The target is a Fis-family regulatory protein from Acinetobacter, or possibly one domain of it. Its site combines a short strand near the N-terminus with a largely hydrophobic helical surface and an adjoining loop.

Target sequence: MVTATQKNVLNIDVEKVVEILRDNKGKAYNALLVEFEKVMLEETLVMTRGNQTRAAEVLGLNRGTLRKKISYLSSYRATIKAQEQIHEQ

Starting minibinder, 70 residues: SLEFNIGGYRISLEELQRKAAALKEESKGESPEETFEKAFSRARKEVTSDDIAAAIAMFLLLYVRFMEDQ

Here is the predicted structure of the unmutated complex.
């Protein structure tokens, strides 16, 4: 859905978004929200060089909320990475 | 200075935040479909493609949801 190809510019895949909108309102919407959240957190942390307090200010979130979202994302990525390394059968 | 490119339509993070805040205030008491149609109609004033306008509207609704912490 979202790709970074230029410094500080994120490209949105319009075809993918429209496809998801056509599909299923509730479940498709939640999947979009998770991906959107991932991109916003990652790119803002890059902009602030990992400074979570500044990232929260940029995004308009309180710091506790930002930390919870980052923790969820980090846990998810660690799980995916571990599965990829064990995938060799 | 984060910026989004939605099929050629460019919007800064700051502008996205302002539009999402306005949409949230204006959508009190509306159904989700009514809010989407309002955002879509508004986006069509800035772009001519229905697909791009729909993507803009969805992006705005996602940001409103991203800001809510429940």
């Amino acid at each position: 859905m979202v790709t970074a190809t230029q410094k500080n510019v994120l490209n949105i895949d319009v075809e993918k978004v429209v496809e998801i909108l056509r599909d299923n309102k509730g479940k498709a919407y939640n999947a979009l929200l998770v991906e959107f959240e991932k991109v916003m957190l990652e790119e803002t942390l890059v902009m602030t060089r990992g400074n979570q307090t500044r990232a929260a200010e940029v995004l308009g979130l309180n710091r506790g909320t930002l930390r919870k979202k980052i923790s969820y994302l980090s846990s998810y990525r660690a799980t995916i990475k571990a599965q990829e390394q064990i995938h060799e059968q | 200075s984060l910026e989004f490119n939605i099929g050629g339509y460019r919007i800064s993070l700051e502008e996205l935040q302002r539009k999402a805040a306005a949409l949230k205030e204006e959508s009190k008491g509306e159904s989700p479909e009514e809010t989407f149609e309002k955002a879509f109609s508004r986006a069509r004033k800035e772009v001519t493609s229905d697909d791009i306008a729909a993507a803009i509207a969805m992006f705005l609704l996602l940001y409103v949801r991203f800001m809510e912490d429940q």

All structures and binding outcomes here come from computation, not measurement. Each variant is made from, and compared with, the working design, meaning the best so far. Edited residues always belong to the binder.

## Variant 1

I6→N replaces a strand residue resting on target I12, and F66→Y adds a hydroxyl to a ring surrounded by target F36, E37, M40, L59, L61 and K69. Computed binding goes down sharply, and no reliable pose emerges. Lost hydrophobic contact or a crowded hydroxyl could be responsible.

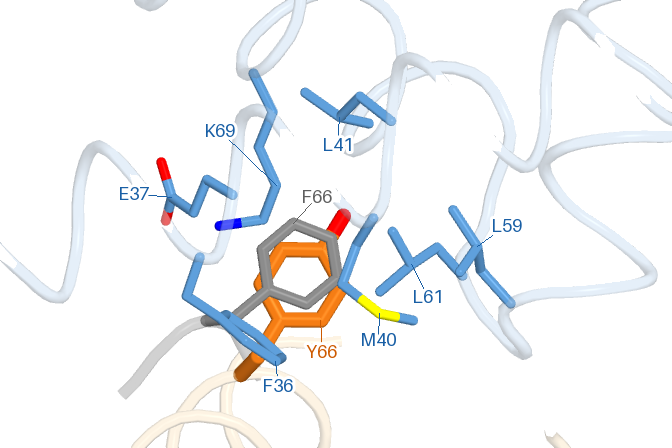
F66→Y among target F36, M40 and L61, with the old side chain gray, the new one orange and target residues blue. Dashes in these pictures mark polar contacts in a single prediction; the discussion ignores those that don't recur across predictions.

## Variant 2

A55→E changes a methyl group lying against target V14 and V17. The variant comes out behind in the prediction. Its placement is uncertain, but a larger, charged side chain probably suits these valines poorly.

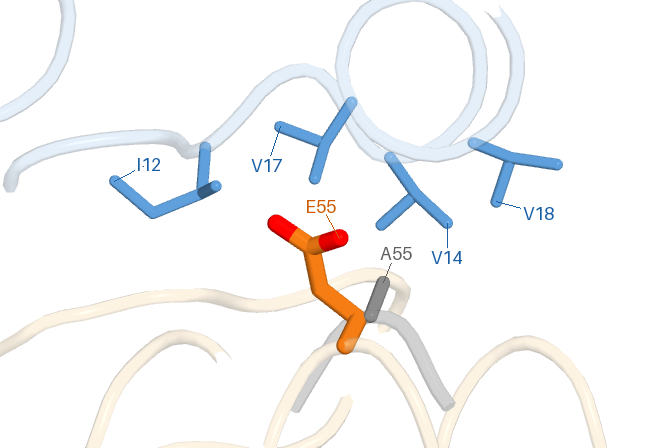
A55→E beside target I12, V14, V17 and V18.

## Variant 3

M58→W, F59→S, Y63→F and F66→E alter the binder's third helix where it covers target I12, V17, L21, Y29, F36 and M40. The predicted effect is strongly negative, with no dependable pose. Removing two aromatic rings and the hydrogen bond from binder Y63 to the target L59 backbone may all contribute.

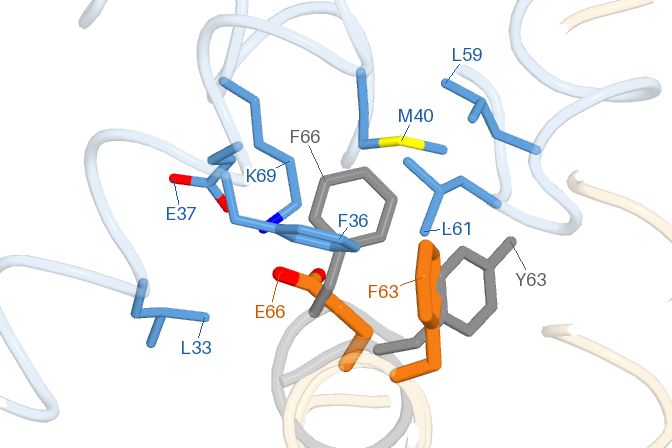
F66→E and Y63→F, overlaid on the working design's pose, near target F36, M40 and L59.

## Variant 4

E3→R and I6→S change the strand paired with the target, while L62→I and Y63→W change two residues touching target F36. This variant falls far behind in the prediction and cannot be placed confidently. A polar residue at position 6 again accompanies a loss, though the other edits could equally explain it.

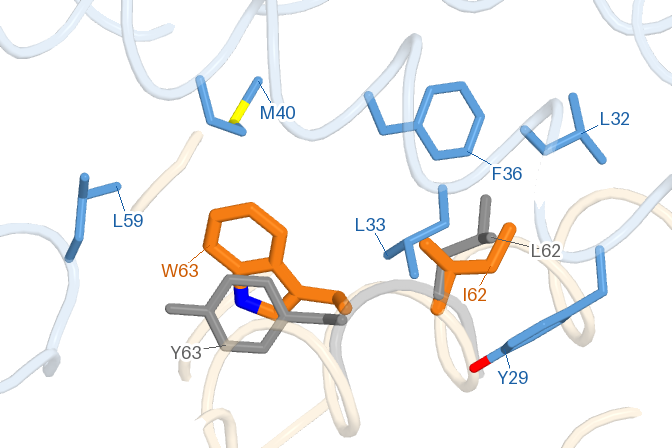
L62→I and Y63→W facing target Y29, L33, F36 and M40.

## Variant 5

L2→R replaces a leucine against target N8, L10, E43 and M47, and Q17→V replaces a glutamine hydrogen-bonded to the target V58 backbone. Computed binding is about the same. Binder R2 forms a salt bridge with target E43 and binder V17 meets target L59, perhaps offsetting the lost hydrogen bond and reduced packing.

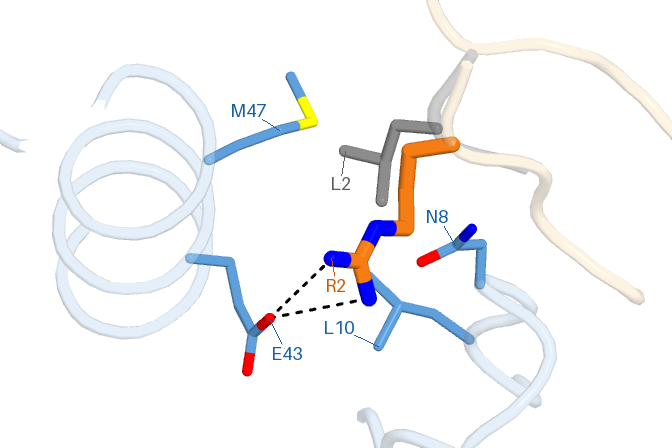
L2→R near target N8, L10, E43 and M47.

## Variant 6

The edits are E3→Q in the paired strand, Q17→N at the contact with target V58, A54→W at the fringe of target L21, and M58→L over target V17, L21 and Y29. Computed binding goes down. Without a trustworthy pose the cause is unclear, although tryptophan may be too bulky here.

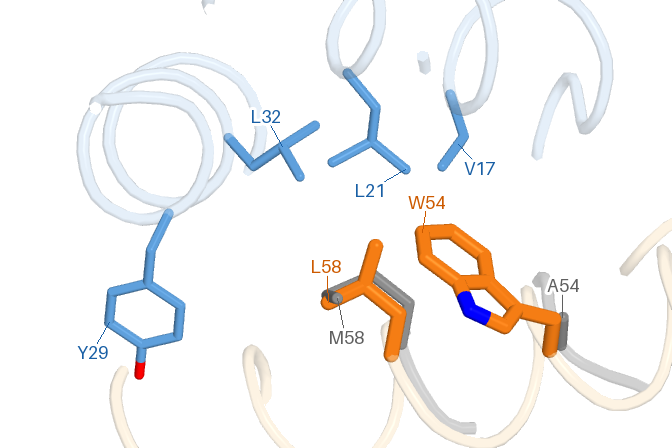
M58→L and A54→W beside target V17, L21 and Y29.

## Variant 7

S1→M changes a residue grazing target N8 and M47, and L2→I reshapes its neighbour, which also touches target L10 and E43. The predicted effect is neutral. Binder M1 stays peripheral and I2 retains only target L10, so some packing here appears dispensable.

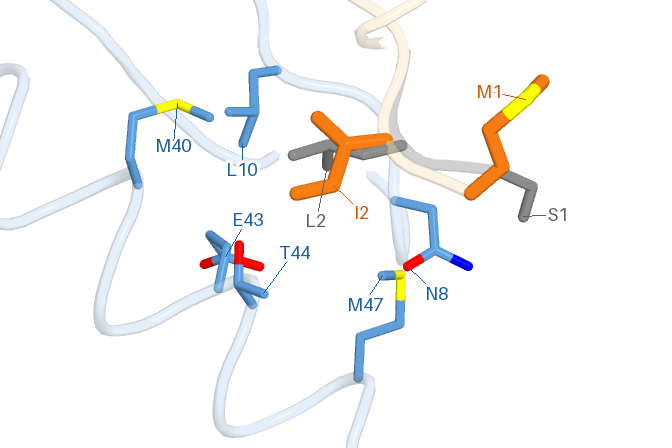
L2→I and S1→M near target N8, L10 and M47.

## Variant 8

R65→K keeps the charge of a residue lying along target Y29 and L33. Computed binding holds steady. Lysine touches only target L33, suggesting that arginine's contact with the tyrosine adds little.

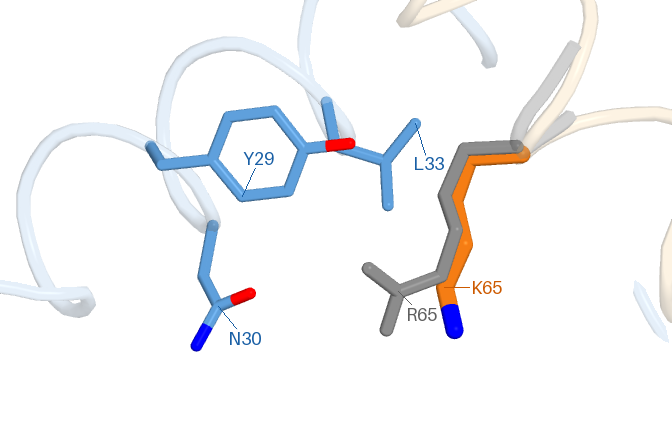
R65→K beside target Y29, N30 and L33.

## Variant 9

S1→M and I52→L alter marginal contacts, D51→E alters one with target V18, and Y63→L replaces a ring that meets target F36, M40 and the L59 backbone. The variant comes out behind in the prediction. Binder L63 keeps only target F36, E51 merely brushes the target, and Q17 loses its hydrogen bond. Losing tyrosine's combination of packing and polar bonding is a plausible cause, but is not isolated.

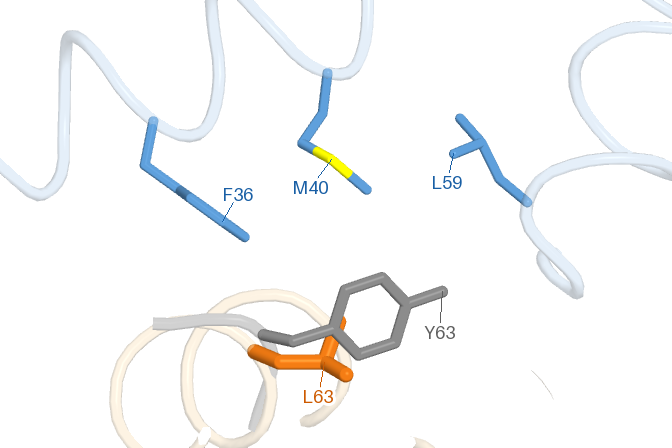
Y63→L against target F36, M40 and L59.

## Variant 10

L61→W enlarges a residue just reaching target Y29, and R65→I shortens one spanning target Y29 and L33. The prediction is essentially unchanged. Binder W61 now rests on target Y29 while I65 leaves it, possibly an even exchange.

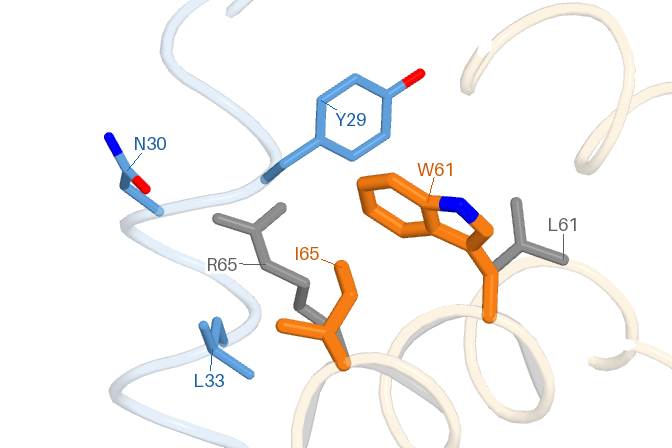
R65→I and L61→W near target Y29 and L33.

## Variant 11

L2→Q, A55→Y, R65→L and F66→Y change residues whose target partners include L10, V14, Y29 and F36, respectively. Computed binding drops steeply, leaving no credible pose. Tyrosine may overfill the space at position 55, and F66→Y has now accompanied two large losses without being tested alone.

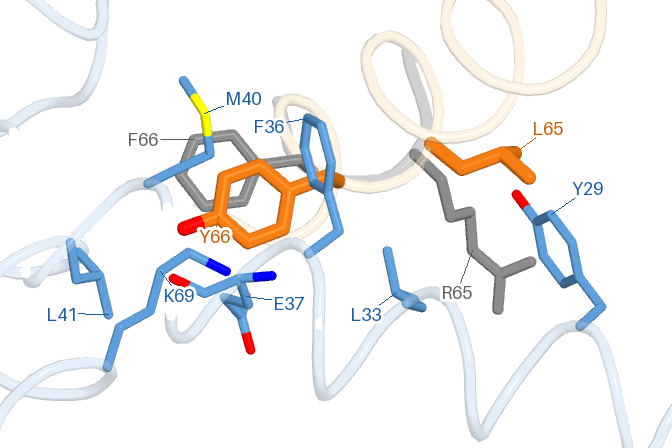
F66→Y and R65→L, overlaid on the working design's pose, near target Y29, L33, F36 and M40.

## Variant 12

The peripheral edits S1→R and I52→L accompany A55→L, against target V14 and V17, and M58→E, against target V17, L21 and Y29. The predicted effect is negative. The pose is unresolved, but bulk at position 55 or a carboxylate on this nonpolar patch could account for the loss.

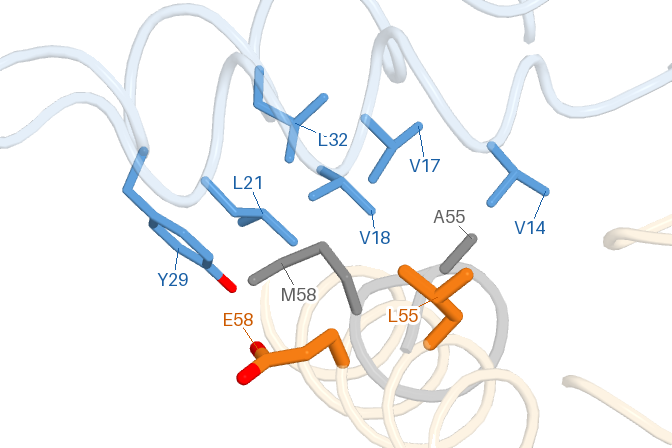
M58→E and A55→L facing target V14, V17, L21 and Y29.

## Variant 13

F4→Y modifies a ring on target L10 and M40, and L13→Q changes a residue skimming target M40, V58 and L59. The variant comes out level in the prediction. Binder Y4 keeps both partners, so the hydroxyl seems tolerated.

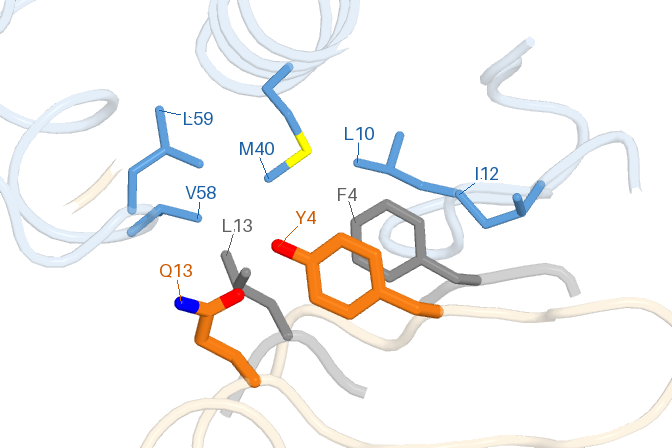
F4→Y and L13→Q near target L10, M40, V58 and L59.

## Variant 14

L2→M places an unbranched side chain where leucine touches target N8, L10, E43 and M47. Computed binding goes up, and the edit is carried forward. Methionine gives up target N8 but adds M40 and T44, while binder Y63 loses its contact with target M40. Methionine's length and flexibility probably fit this surface better than leucine or isoleucine, without arginine's charge.

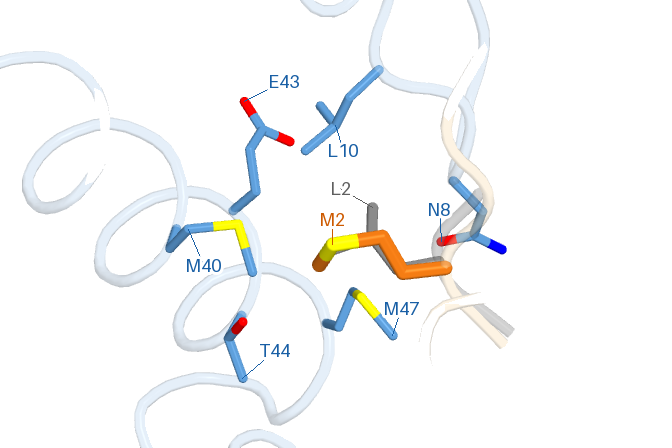
L2→M among target L10, M40, E43, T44 and M47.

## Variant 15

F36→E replaces a binder ring touching target L21, and A55→T modestly enlarges the residue on target V14 and V17. The variant comes out ahead in the prediction, and both edits join the working design. Binder E36 has no persistent target contact, T55 keeps both valines, and E3 gains a salt bridge with target K7. Threonine may fit snugly where longer side chains do not, but neither edit can be credited alone.

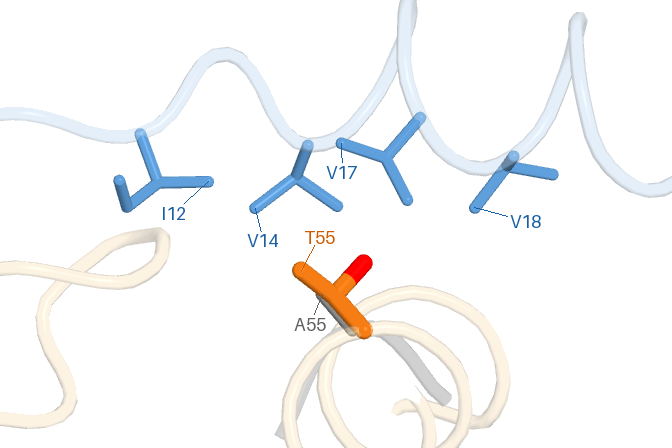
A55→T beside target I12, V14, V17 and V18.

## Variant 16

D51→M replaces an aspartate that touches target V18 and pairs with target R22, and T55→N changes the residue on target V14 and V17. The predicted effect is large and negative. Binder M51 meets target V14, E15 and V18, and N55 retains both valines. The lost salt bridge, a polar amide against nonpolar side chains, or both may outweigh the added packing.

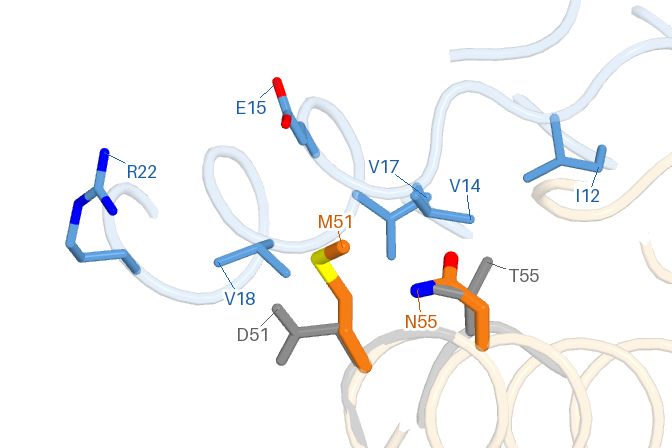
T55→N and D51→M near target V14, V17, V18 and R22.

## Variant 17

K19→R alters a first-helix residue with no lasting target contact. Computed binding stays about level. Arginine likewise remains off the interface, and the salt bridge from binder E3 to target K7 disappears at no apparent cost.

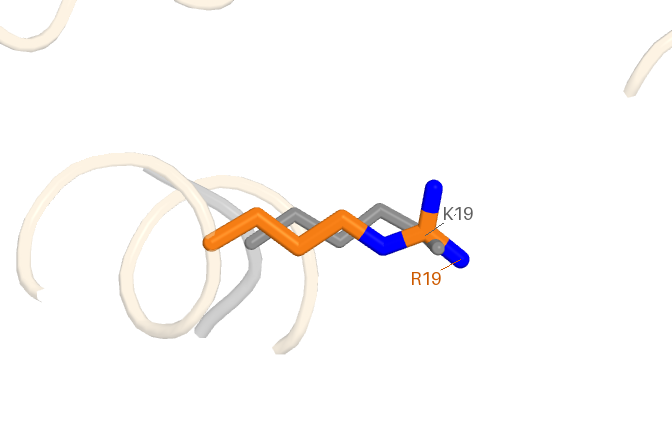
K19→R, with no target residue close enough to be drawn.

## Variant 18

I11→M and P32→L change residues without stable target contacts. F66→M replaces the ring on target F36, E37, L59, L61 and K69, and Q70→N shortens a residue that touches target L61 and T65 and hydrogen-bonds to the G60 backbone. The predicted effect is positive, and all four edits are kept.

Binder M11 stays clear of the target, binder L32 reaches target Y29, and M66 retains only target E37 and K69. Binder N70 adds hydrogen bonds to target T65 and the N62 backbone, while binder M67 and D69 gain contacts with target G60 and T65, respectively. The C-terminus may sit better against the target loop, although the individual contributions are unknown.

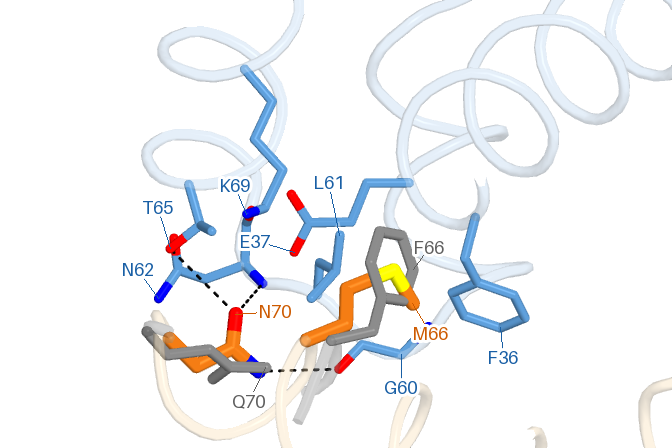
F66→M and Q70→N near target E37, G60, N62, T65 and K69.

## The resulting design

Variant 18 is the best overall and comes out far ahead of the start in the prediction, with a confidently modelled interface. It carries L2→M, I11→M, P32→L, F36→E, A55→T, F66→M and Q70→N.

Final sequence: SMEFNIGGYRMSLEELQRKAAALKEESKGESLEETEEKAFSRARKEVTSDDIAATIAMFLLLYVRMMEDN

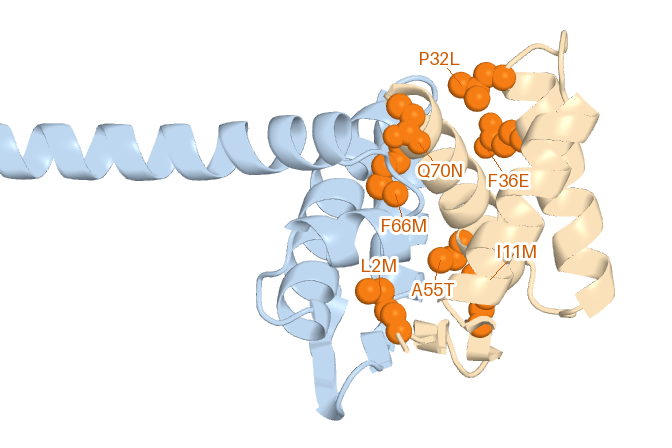
The final complex, with the target pale blue, the binder pale orange and side chains that differ from the start as orange spheres.

The predictions favor a binder strand at positions 3–6 that pairs with the target backbone at N8, L10 and I12, with an aromatic residue at 4 and a hydrophobic one at 6. Just before it, methionine at 2 reaches target M40 and T44, and is the only gain traced to a single edit.

On the third helix, they favor a small residue at 55, alanine or threonine, and hydrophobic side chains at 58, 59 and 62 over target I12, L21, Y29 and F36. Binder D51 pairs with target R22, and Y63 supplies both packing and a hydrogen bond to the target backbone. Leucine at 32, methionine at 66 and asparagine at 70 are supported only as part of a group, while positions 1, 19, 61 and 65 tolerate some variation.

The predictions disfavor glutamate at 55. Less directly, because the evidence comes from combined edits, they also argue against bulky or amide side chains there, polar replacements at 6, 58 and 59, tyrosine at 66, and giving up binder D51 or Y63.